# Nanobody substitutions against a clostridial TIGR04076 family protein

The target is a TIGR04076 family protein from Clostridia.

Target sequence: MARVIAEITEVRGSGQCSAGHRVGERFVFTQEKTPALCPWALGALLAPAAVLLNGGRFYWAEGDEPTLWACPDPDITVVFRLYREEE

Starting nanobody, numbered sequentially: QVQLQESGGGVVGPGGSLRLACAFSGRTFSSYVMAWFRQTPGEERDFVAAINKDGSSTSYGDFVEGRFTITRDNAKNTVNLQMNFLKPEDTADYYCAASIPVATFALKRYWGQGTQVTVSS

This is the structural model for those sequences.
């Protein structure tokens, strides 16, 4: 079954994300379940994860390259790399 | 077209220092968040440092432990990484990266070719 991996690659800003998210953490989206993310990050990632789970692509991405998505926190911005993974 | 060119890599002994530079060519450098990543063979690229558009905010990977400083000069379209107290585990290819919003919540990222840093014991 296909799944979408969201990996934290970068945290911008001076300090820590209030949800405790750190570079290197990985989160898994499936057709049935969302991962345990803070609500703001989940809101930013849900649509792109759904697109990737259903085999979609983004016009700015070349081929199947991972795409980058940022949570909306203006002070401590967490950047995620999203990609589809086949079982 | 955004292009990034790293320089300043080399071989240094433990405890030594290096200053990496990244030259940006393209439109509107001041609109990009700049970053450094590093990579050892067989590993994914690991976050080193980031600096926001006007240079007022910086962030670092945990392993940096206060040893590196990222700076930018928007008049010269450059970003630098001052690396002090280098350790053998800092040996890697270092990549400059530039990112800019491309859609709601989405970023486009551009990469340089990398510059090798070797810390030999």
């Amino acid at each position: 079954m296909a799944r979408v991996i969201a990996e934290i690659t970068e945290v911008r800003g001076s300090g820590q994300c209030s949800a405790g998210h750190r570079v290197g953490e990985r989160f898994v989206f499936t057709q049935e379940k969302t991962p345990a993310l803070c609500p703001w990050a989940l809101g930013a990632l849900l649509a792109p994860a759904a697109v990737l789970l259903n085999g979609g692509r983004f016009y700015w991405a070349e081929g199947d390259e991972p795409t980058l998505w940022a949570c909306p926190d203006p002070d401590i911005t967490v950047v995620f790399r999203l990609y589809r993974e086949e079982e | 077209q955004v292009q990034l060119q790293e320089s300043g890599g080399g071989v240094v002994g433990p405890g030594g220092s290096l200053r990496l530079a990244c030259a940006f060519s393209g439109r509107t450098f001041s609109s990009y968040v700049m970053a450094w990543f590093r990579q050892t063979p067989g590993e994914e690229r690991d976050f080193v440092a980031a600096i926001n558009k006007d240079g007022s905010s910086t962030s670092y990977g945990d392993f940096v432990e206060g040893r590196f400083t990222i700076t930018r000069d928007n008049a010269k379209n450059t970003v630098n990484l001052q690396m002090n107290f280098l350790k053998p585990e800092d040996t890697a290819d270092y990549y400059c990266a530039a990112s800019i919003p491309v859609a709601t919540f989405a970023l486009k990222r551009y990469w340089g070719q990398g510059t090798q840093v070797t810390v030999s014991s």

All structures and binding outcomes described here are predicted by computation, not measured.

## Round 1: A106->V + L107->Y + R109->K

A106->V + L107->Y + R109->K ranks far lower than the starting design, which remains the baseline. In that baseline's CDR3, A106 rests against target W60 and W69, L107 hydrogen-bonds backbone to backbone with target L68, and R109 forms a salt bridge with target E10. The variant has no reliable binding geometry. Lysine keeps the charge, but valine and tyrosine add bulk that may not fit.

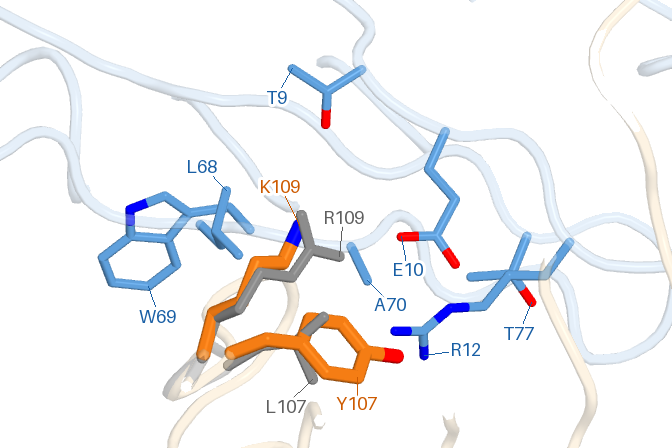
R109->K and L107->Y are overlaid on the earlier pose near target E10 and L68, with old side chains gray, new ones orange and target residues blue. Dashes in these pictures mark polar contacts in a single prediction; some don't hold up in repeat predictions, and the text doesn't count them.

## Round 2: S99->A + T104->W + L107->D

With S99->A + T104->W + L107->D, the design ranks far lower and cannot be placed reliably. In CDR3, alanine removes the hydroxyl that bonds to target R12, tryptophan enlarges a residue only grazing target W69, and aspartate puts charge where leucine meets hydrophobic target V79. Any of these could be costly.

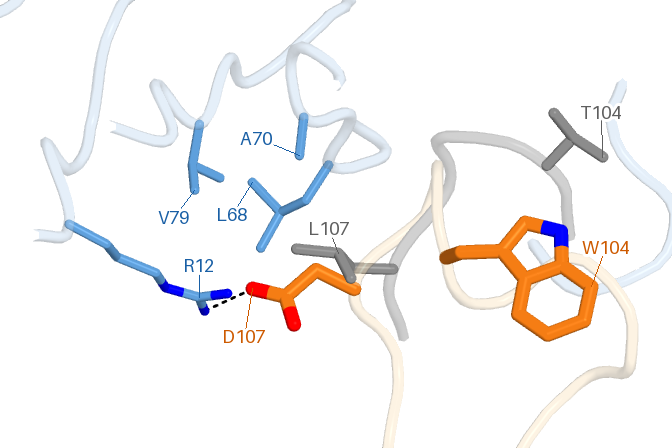
L107->D and T104->W are shown with target R12, L68, A70 and V79.

## Round 3: A50->R + A106->L

A50->R + A106->L also ranks far lower. A50, in CDR2, lies at the edge of contact with target E10, so arginine might offer a salt bridge, but no dependable complex emerges. It may be too long, or leucine may crowd the target tryptophans beside binder position 106.

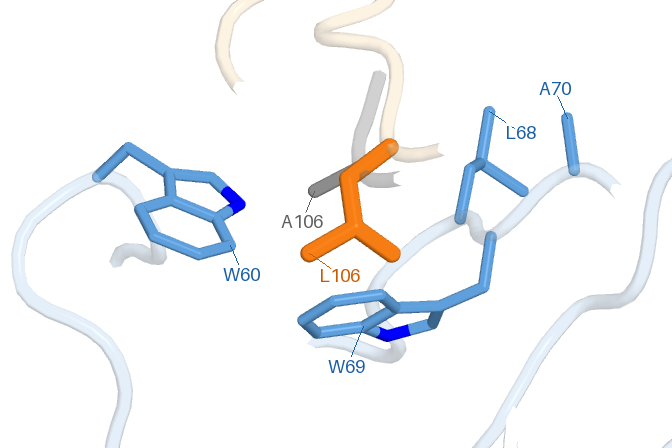
A106->L is overlaid on the earlier pose beside target W60 and W69.

## Round 4: S99->T + F105->N

S99->T + F105->N ranks higher and becomes the baseline. Threonine retains a hydroxyl and the hydrogen bond to target R12. Asparagine gives up phenylalanine's contact with target P72, keeps the A44 contact and the backbone pairing with A70, and adds a side-chain hydrogen bond to A70's backbone. A close approach of like charges, binder R109 and target R12, also disappears. Both effects plausibly help, though the substitutions are not tested separately.

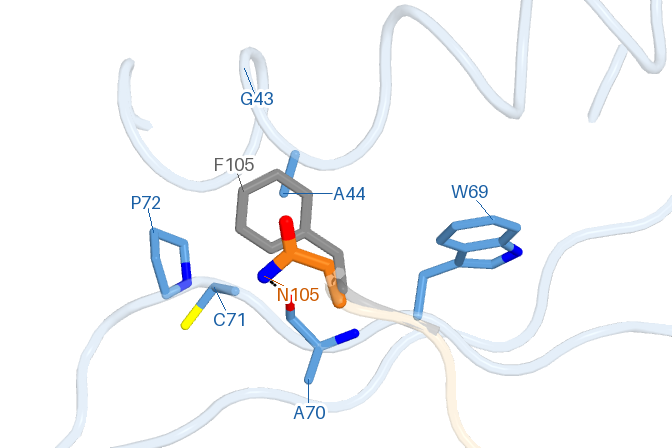
F105->N is shown beside target A44, A70 and P72.

## Round 5: T58->S + S59->G

The CDR2 pair T58->S + S59->G ranks higher and is carried forward. Glycine sacrifices serine's hydrogen bond to the backbone of target V11 and its contact with R12. However, binder position 58, previously in marginal contact, now pairs its backbone with target S14. Framework F37 and F47 gain contacts with target E10 and V11, respectively. Smaller residues may let this segment settle closer.

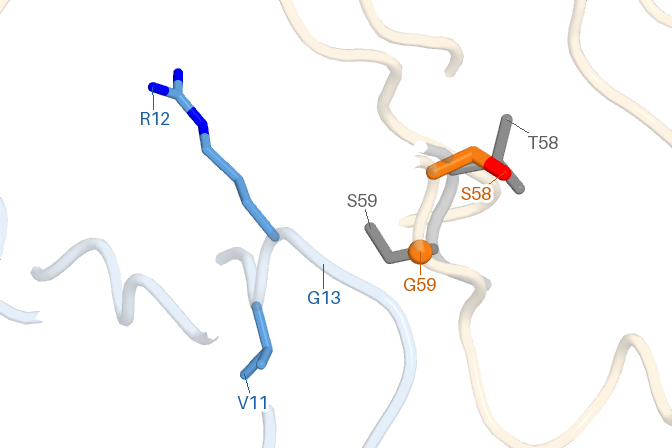
S59->G and T58->S are shown with target V11, R12 and G13.

## Round 6: A106->L + L107->F

A106->L + L107->F ranks far lower than the new baseline, with no trustworthy pose. Binder A106 lies against target W60 and W69, and L107 against A70 and V79. Both replacements remain hydrophobic, suggesting a problem of size or shape.

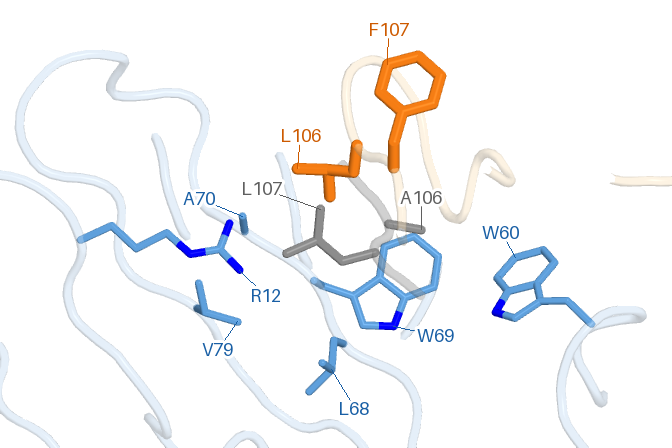
L107->F and A106->L are shown with target W60, L68, W69 and V79.

## Round 7: N105->I + R109->S

N105->I + R109->S ranks far lower, leaving the binding geometry unresolved. Isoleucine cannot supply asparagine's side-chain hydrogen bond to target A70, and serine cannot replace arginine's salt bridge with target E10 or its reach to L68. The cost of each is unknown.

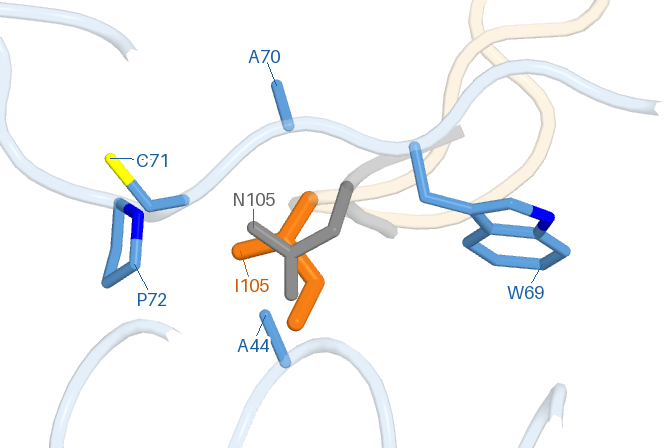
N105->I is shown near target A44, A70 and P72.

## Round 8: S57->H + V102->L + R109->W

For S57->H + V102->L + R109->W, the rank is far lower and the placement uncertain. Histidine enlarges a CDR2 residue skirting target G13 and S14, while leucine lengthens the CDR3 side chain against target W60. Tryptophan removes the charge that pairs with target E10, a plausible contributor.

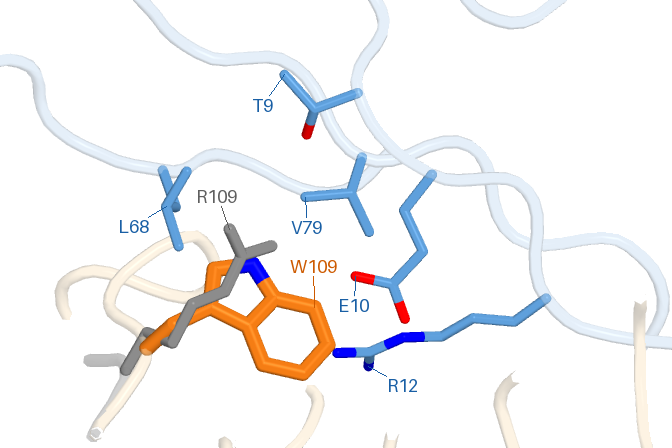
R109->W is overlaid on the earlier pose near target E10, R12 and L68.

## Round 9: A50->T + I100->E + T104->I

A50->T + I100->E + T104->I ranks higher, and all three substitutions enter the baseline. Where alanine scarcely reaches target E10 and R12, threonine sits against both and hydrogen-bonds to E10. Binder position 100 makes no lasting target contact before or after, and 104 still only brushes target W69. The framework contacts gained in round 5 are lost. T50 offers the most visible explanation, but its effect is not isolated.

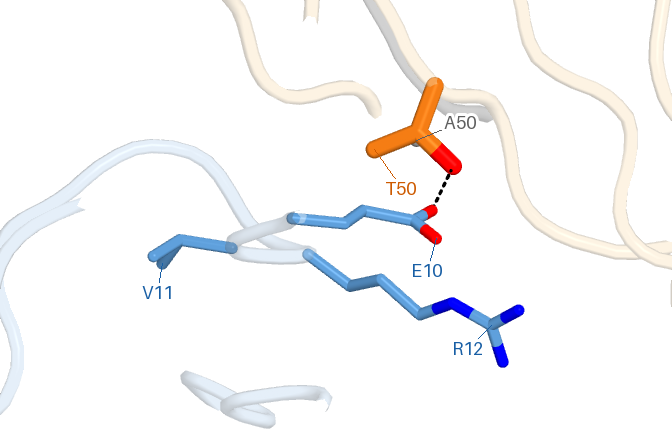
A50->T is shown with target E10, V11 and R12.

## Round 10: V102->N + A106->I + K108->H

V102->N + A106->I + K108->H ranks far lower and yields no credible complex. All three CDR3 positions border target W60, although K108 does so only lightly. A polar amide at 102 and a branched side chain at 106 may suit that aromatic surface poorly.

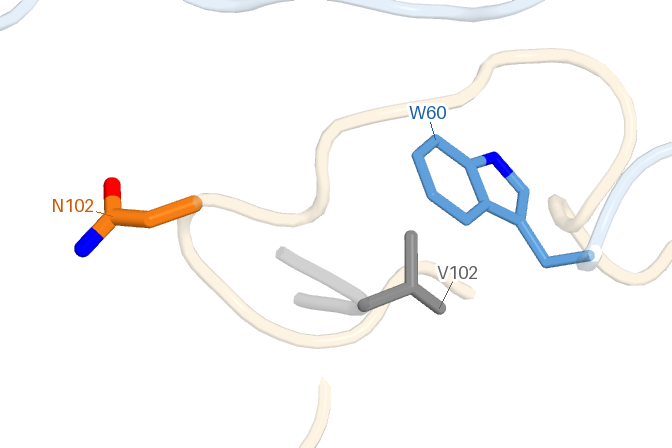
V102->N is overlaid on the earlier pose beside target W60.

## Round 11: T99->I + K108->H

T99->I + K108->H ranks far lower, without a settled pose. Isoleucine keeps threonine's branching but lacks the hydroxyl that bonds to target R12. That loss is a reasonable suspect, though histidine also removes most of the positive charge near target W60.

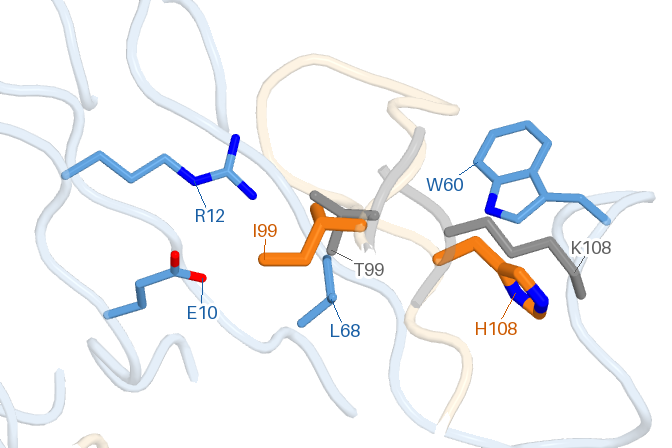
K108->H and T99->I are overlaid on the earlier pose with target R12 and W60.

## Round 12: T99->D + R109->S

The combination T99->D + R109->S ranks far lower. Aspartate could in principle pair with target R12, as threonine does through a hydrogen bond, but no reliable structure supports this. Serine meanwhile removes the salt bridge to target E10, so the binder becomes more negative near an acidic residue.

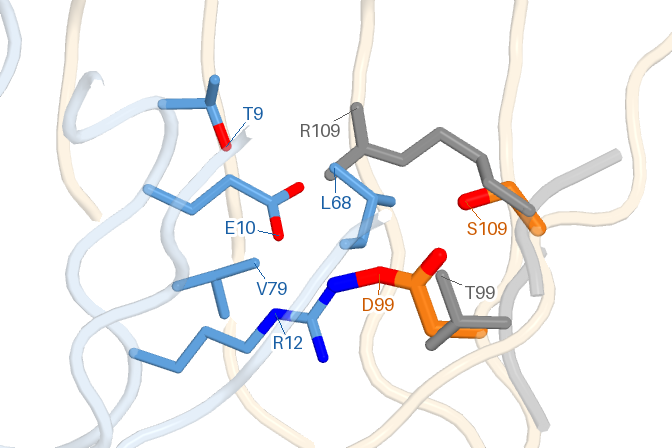
T99->D and R109->S are shown with target E10, R12 and L68.

## Round 13: T50->P + S58->R

T50->P + S58->R ranks far lower. Binder R58 preserves the backbone pairing with target S14. P50 still touches target R12 but loses both the hydrogen bond and the close contact with E10. That loss may contribute, as may proline's constraint on the backbone.

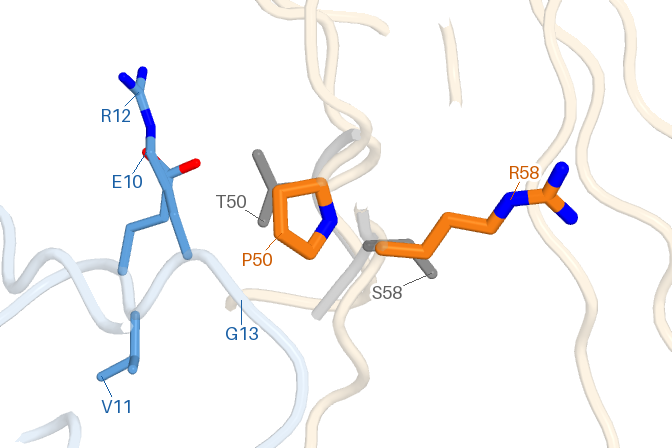
T50->P and S58->R are shown with target E10, R12 and G13.

## Round 14: A35->L + S57->A + A106->S

With A35->L + S57->A + A106->S, the design ranks far lower and lacks a dependable orientation. Binder A35, in CDR1, only just reaches target E10, and S57 is similarly peripheral to G13 and S14. Leucine may crowd the interface, while serine brings a polar group against target W60 and W69.

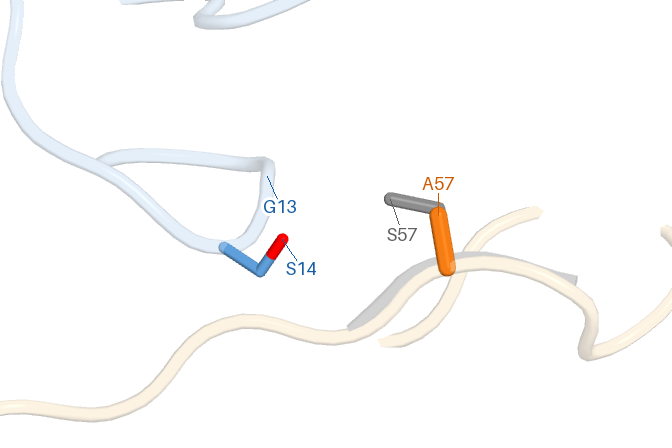
S57->A is overlaid on the earlier pose near target G13 and S14.

## Round 15: G59->V + A103->M

G59->V + A103->M ranks far lower, and its pose is uncertain. Binder G59 lies near target V11 and G13, and A103 rests on target W60. Both substitutions enlarge very small residues, possibly preventing a close approach.

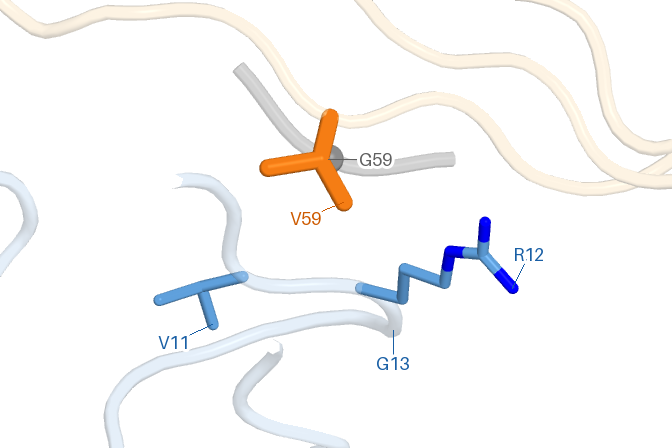
G59->V is shown beside target V11, R12 and G13.

## Round 16: I104->L + N105->Q

Although chemically conservative, I104->L + N105->Q ranks far lower. Leucine loses the faint contact with target W69. Glutamine keeps the A44 contact and A70 backbone pairing and reaches target P72, but loses the side-chain hydrogen bond to A70, perhaps because it is too long. Binder V102 gains contact with target Y59. These modest changes do not fully explain so large a drop.

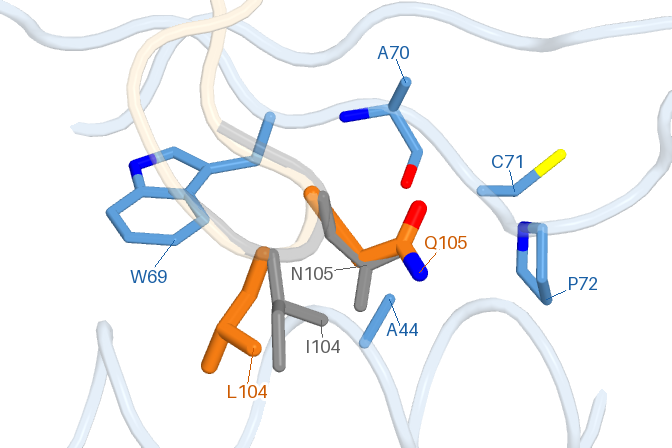
N105->Q and I104->L are shown with target A44, W69, A70 and P72.

## Round 17: T50->I + N105->S

T50->I + N105->S ranks far lower, with no convincing placement. Isoleucine cannot reproduce threonine's hydrogen bond to target E10, and serine may be too short to reach the backbone of target A70 as asparagine does.

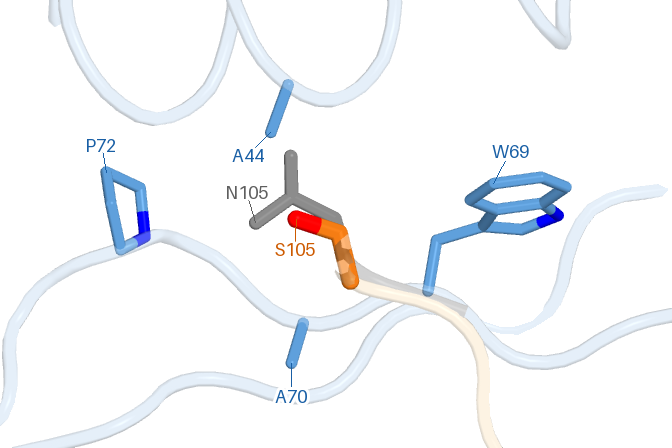
N105->S is shown near target A44 and A70.

## Round 18: T50->G + T99->E + V102->M

T50->G + T99->E + V102->M ranks far lower, and the nanobody shifts on the target. Glycine loses threonine's contacts with target E10 and R12. Glutamate forms a salt bridge with R12 but sits near the like-charged E10, while methionine adds target Y59 to the W60 contact.

Elsewhere, binder F37 meets target E10 and F47 trades V23 for R12. Binder V33 leaves R12, R109 again approaches it, and D62 loses its salt bridge with target R22. The new contacts apparently fail to offset these losses and repulsions.

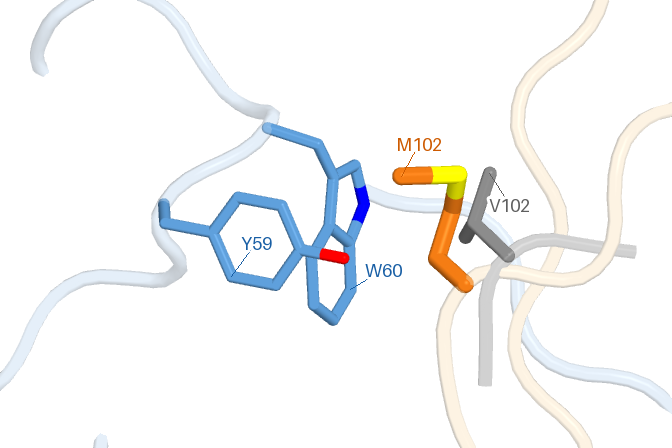
V102->M is shown beside target Y59 and W60.

## The final design and the target's preferences

The best design is the round 9 baseline, combining the substitutions of rounds 4, 5 and 9. It ranks far higher than the start, and its interface is predicted with confidence.

Final sequence: QVQLQESGGGVVGPGGSLRLACAFSGRTFSSYVMAWFRQTPGEERDFVATINKDGSSSGYGDFVEGRFTITRDNAKNTVNLQMNFLKPEDTADYYCAATEPVAINALKRYWGQGTQVTVSS

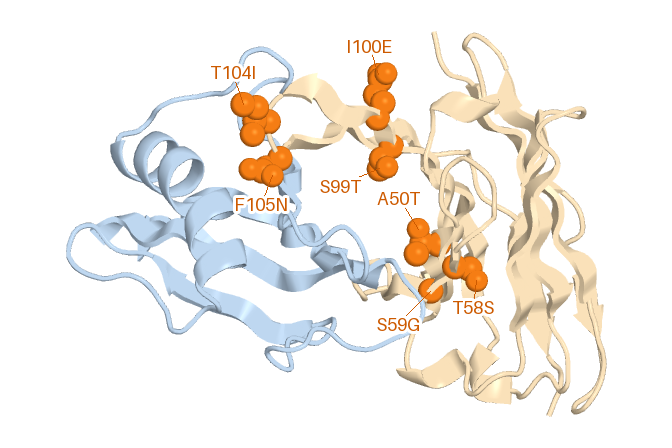
The final complex shows the target in pale blue, the binder in pale orange and side chains differing from the start as orange spheres.

Because substitutions are always tested in groups, preferences at single positions remain inferences. Around target E10 and R12, the predictions favor small hydroxyl-bearing residues, binder T50 and T99, with R109 supplying a salt bridge and V33 and F47 providing hydrophobic contact. Framework E44 and D62 complement target R81 and R22.

Against target W60 and W69, the predictions favor compact nonpolar side chains, as in binder V102, A103 and A106, with L107 covering nearby target L68 and V79. Backbone pairing joins binder S58 to target S14, N105 to A70 and L107 to L68. Asparagine at 105 adds a side-chain hydrogen bond, and glycine at 59 may allow a close fit.

The predictions argue against added bulk at binder positions 59, 102, 103, 106 and 107, against giving up R109 or the hydroxyls of T50 and T99, and against an acid at 99, where pairing with target R12 risks repulsion from E10.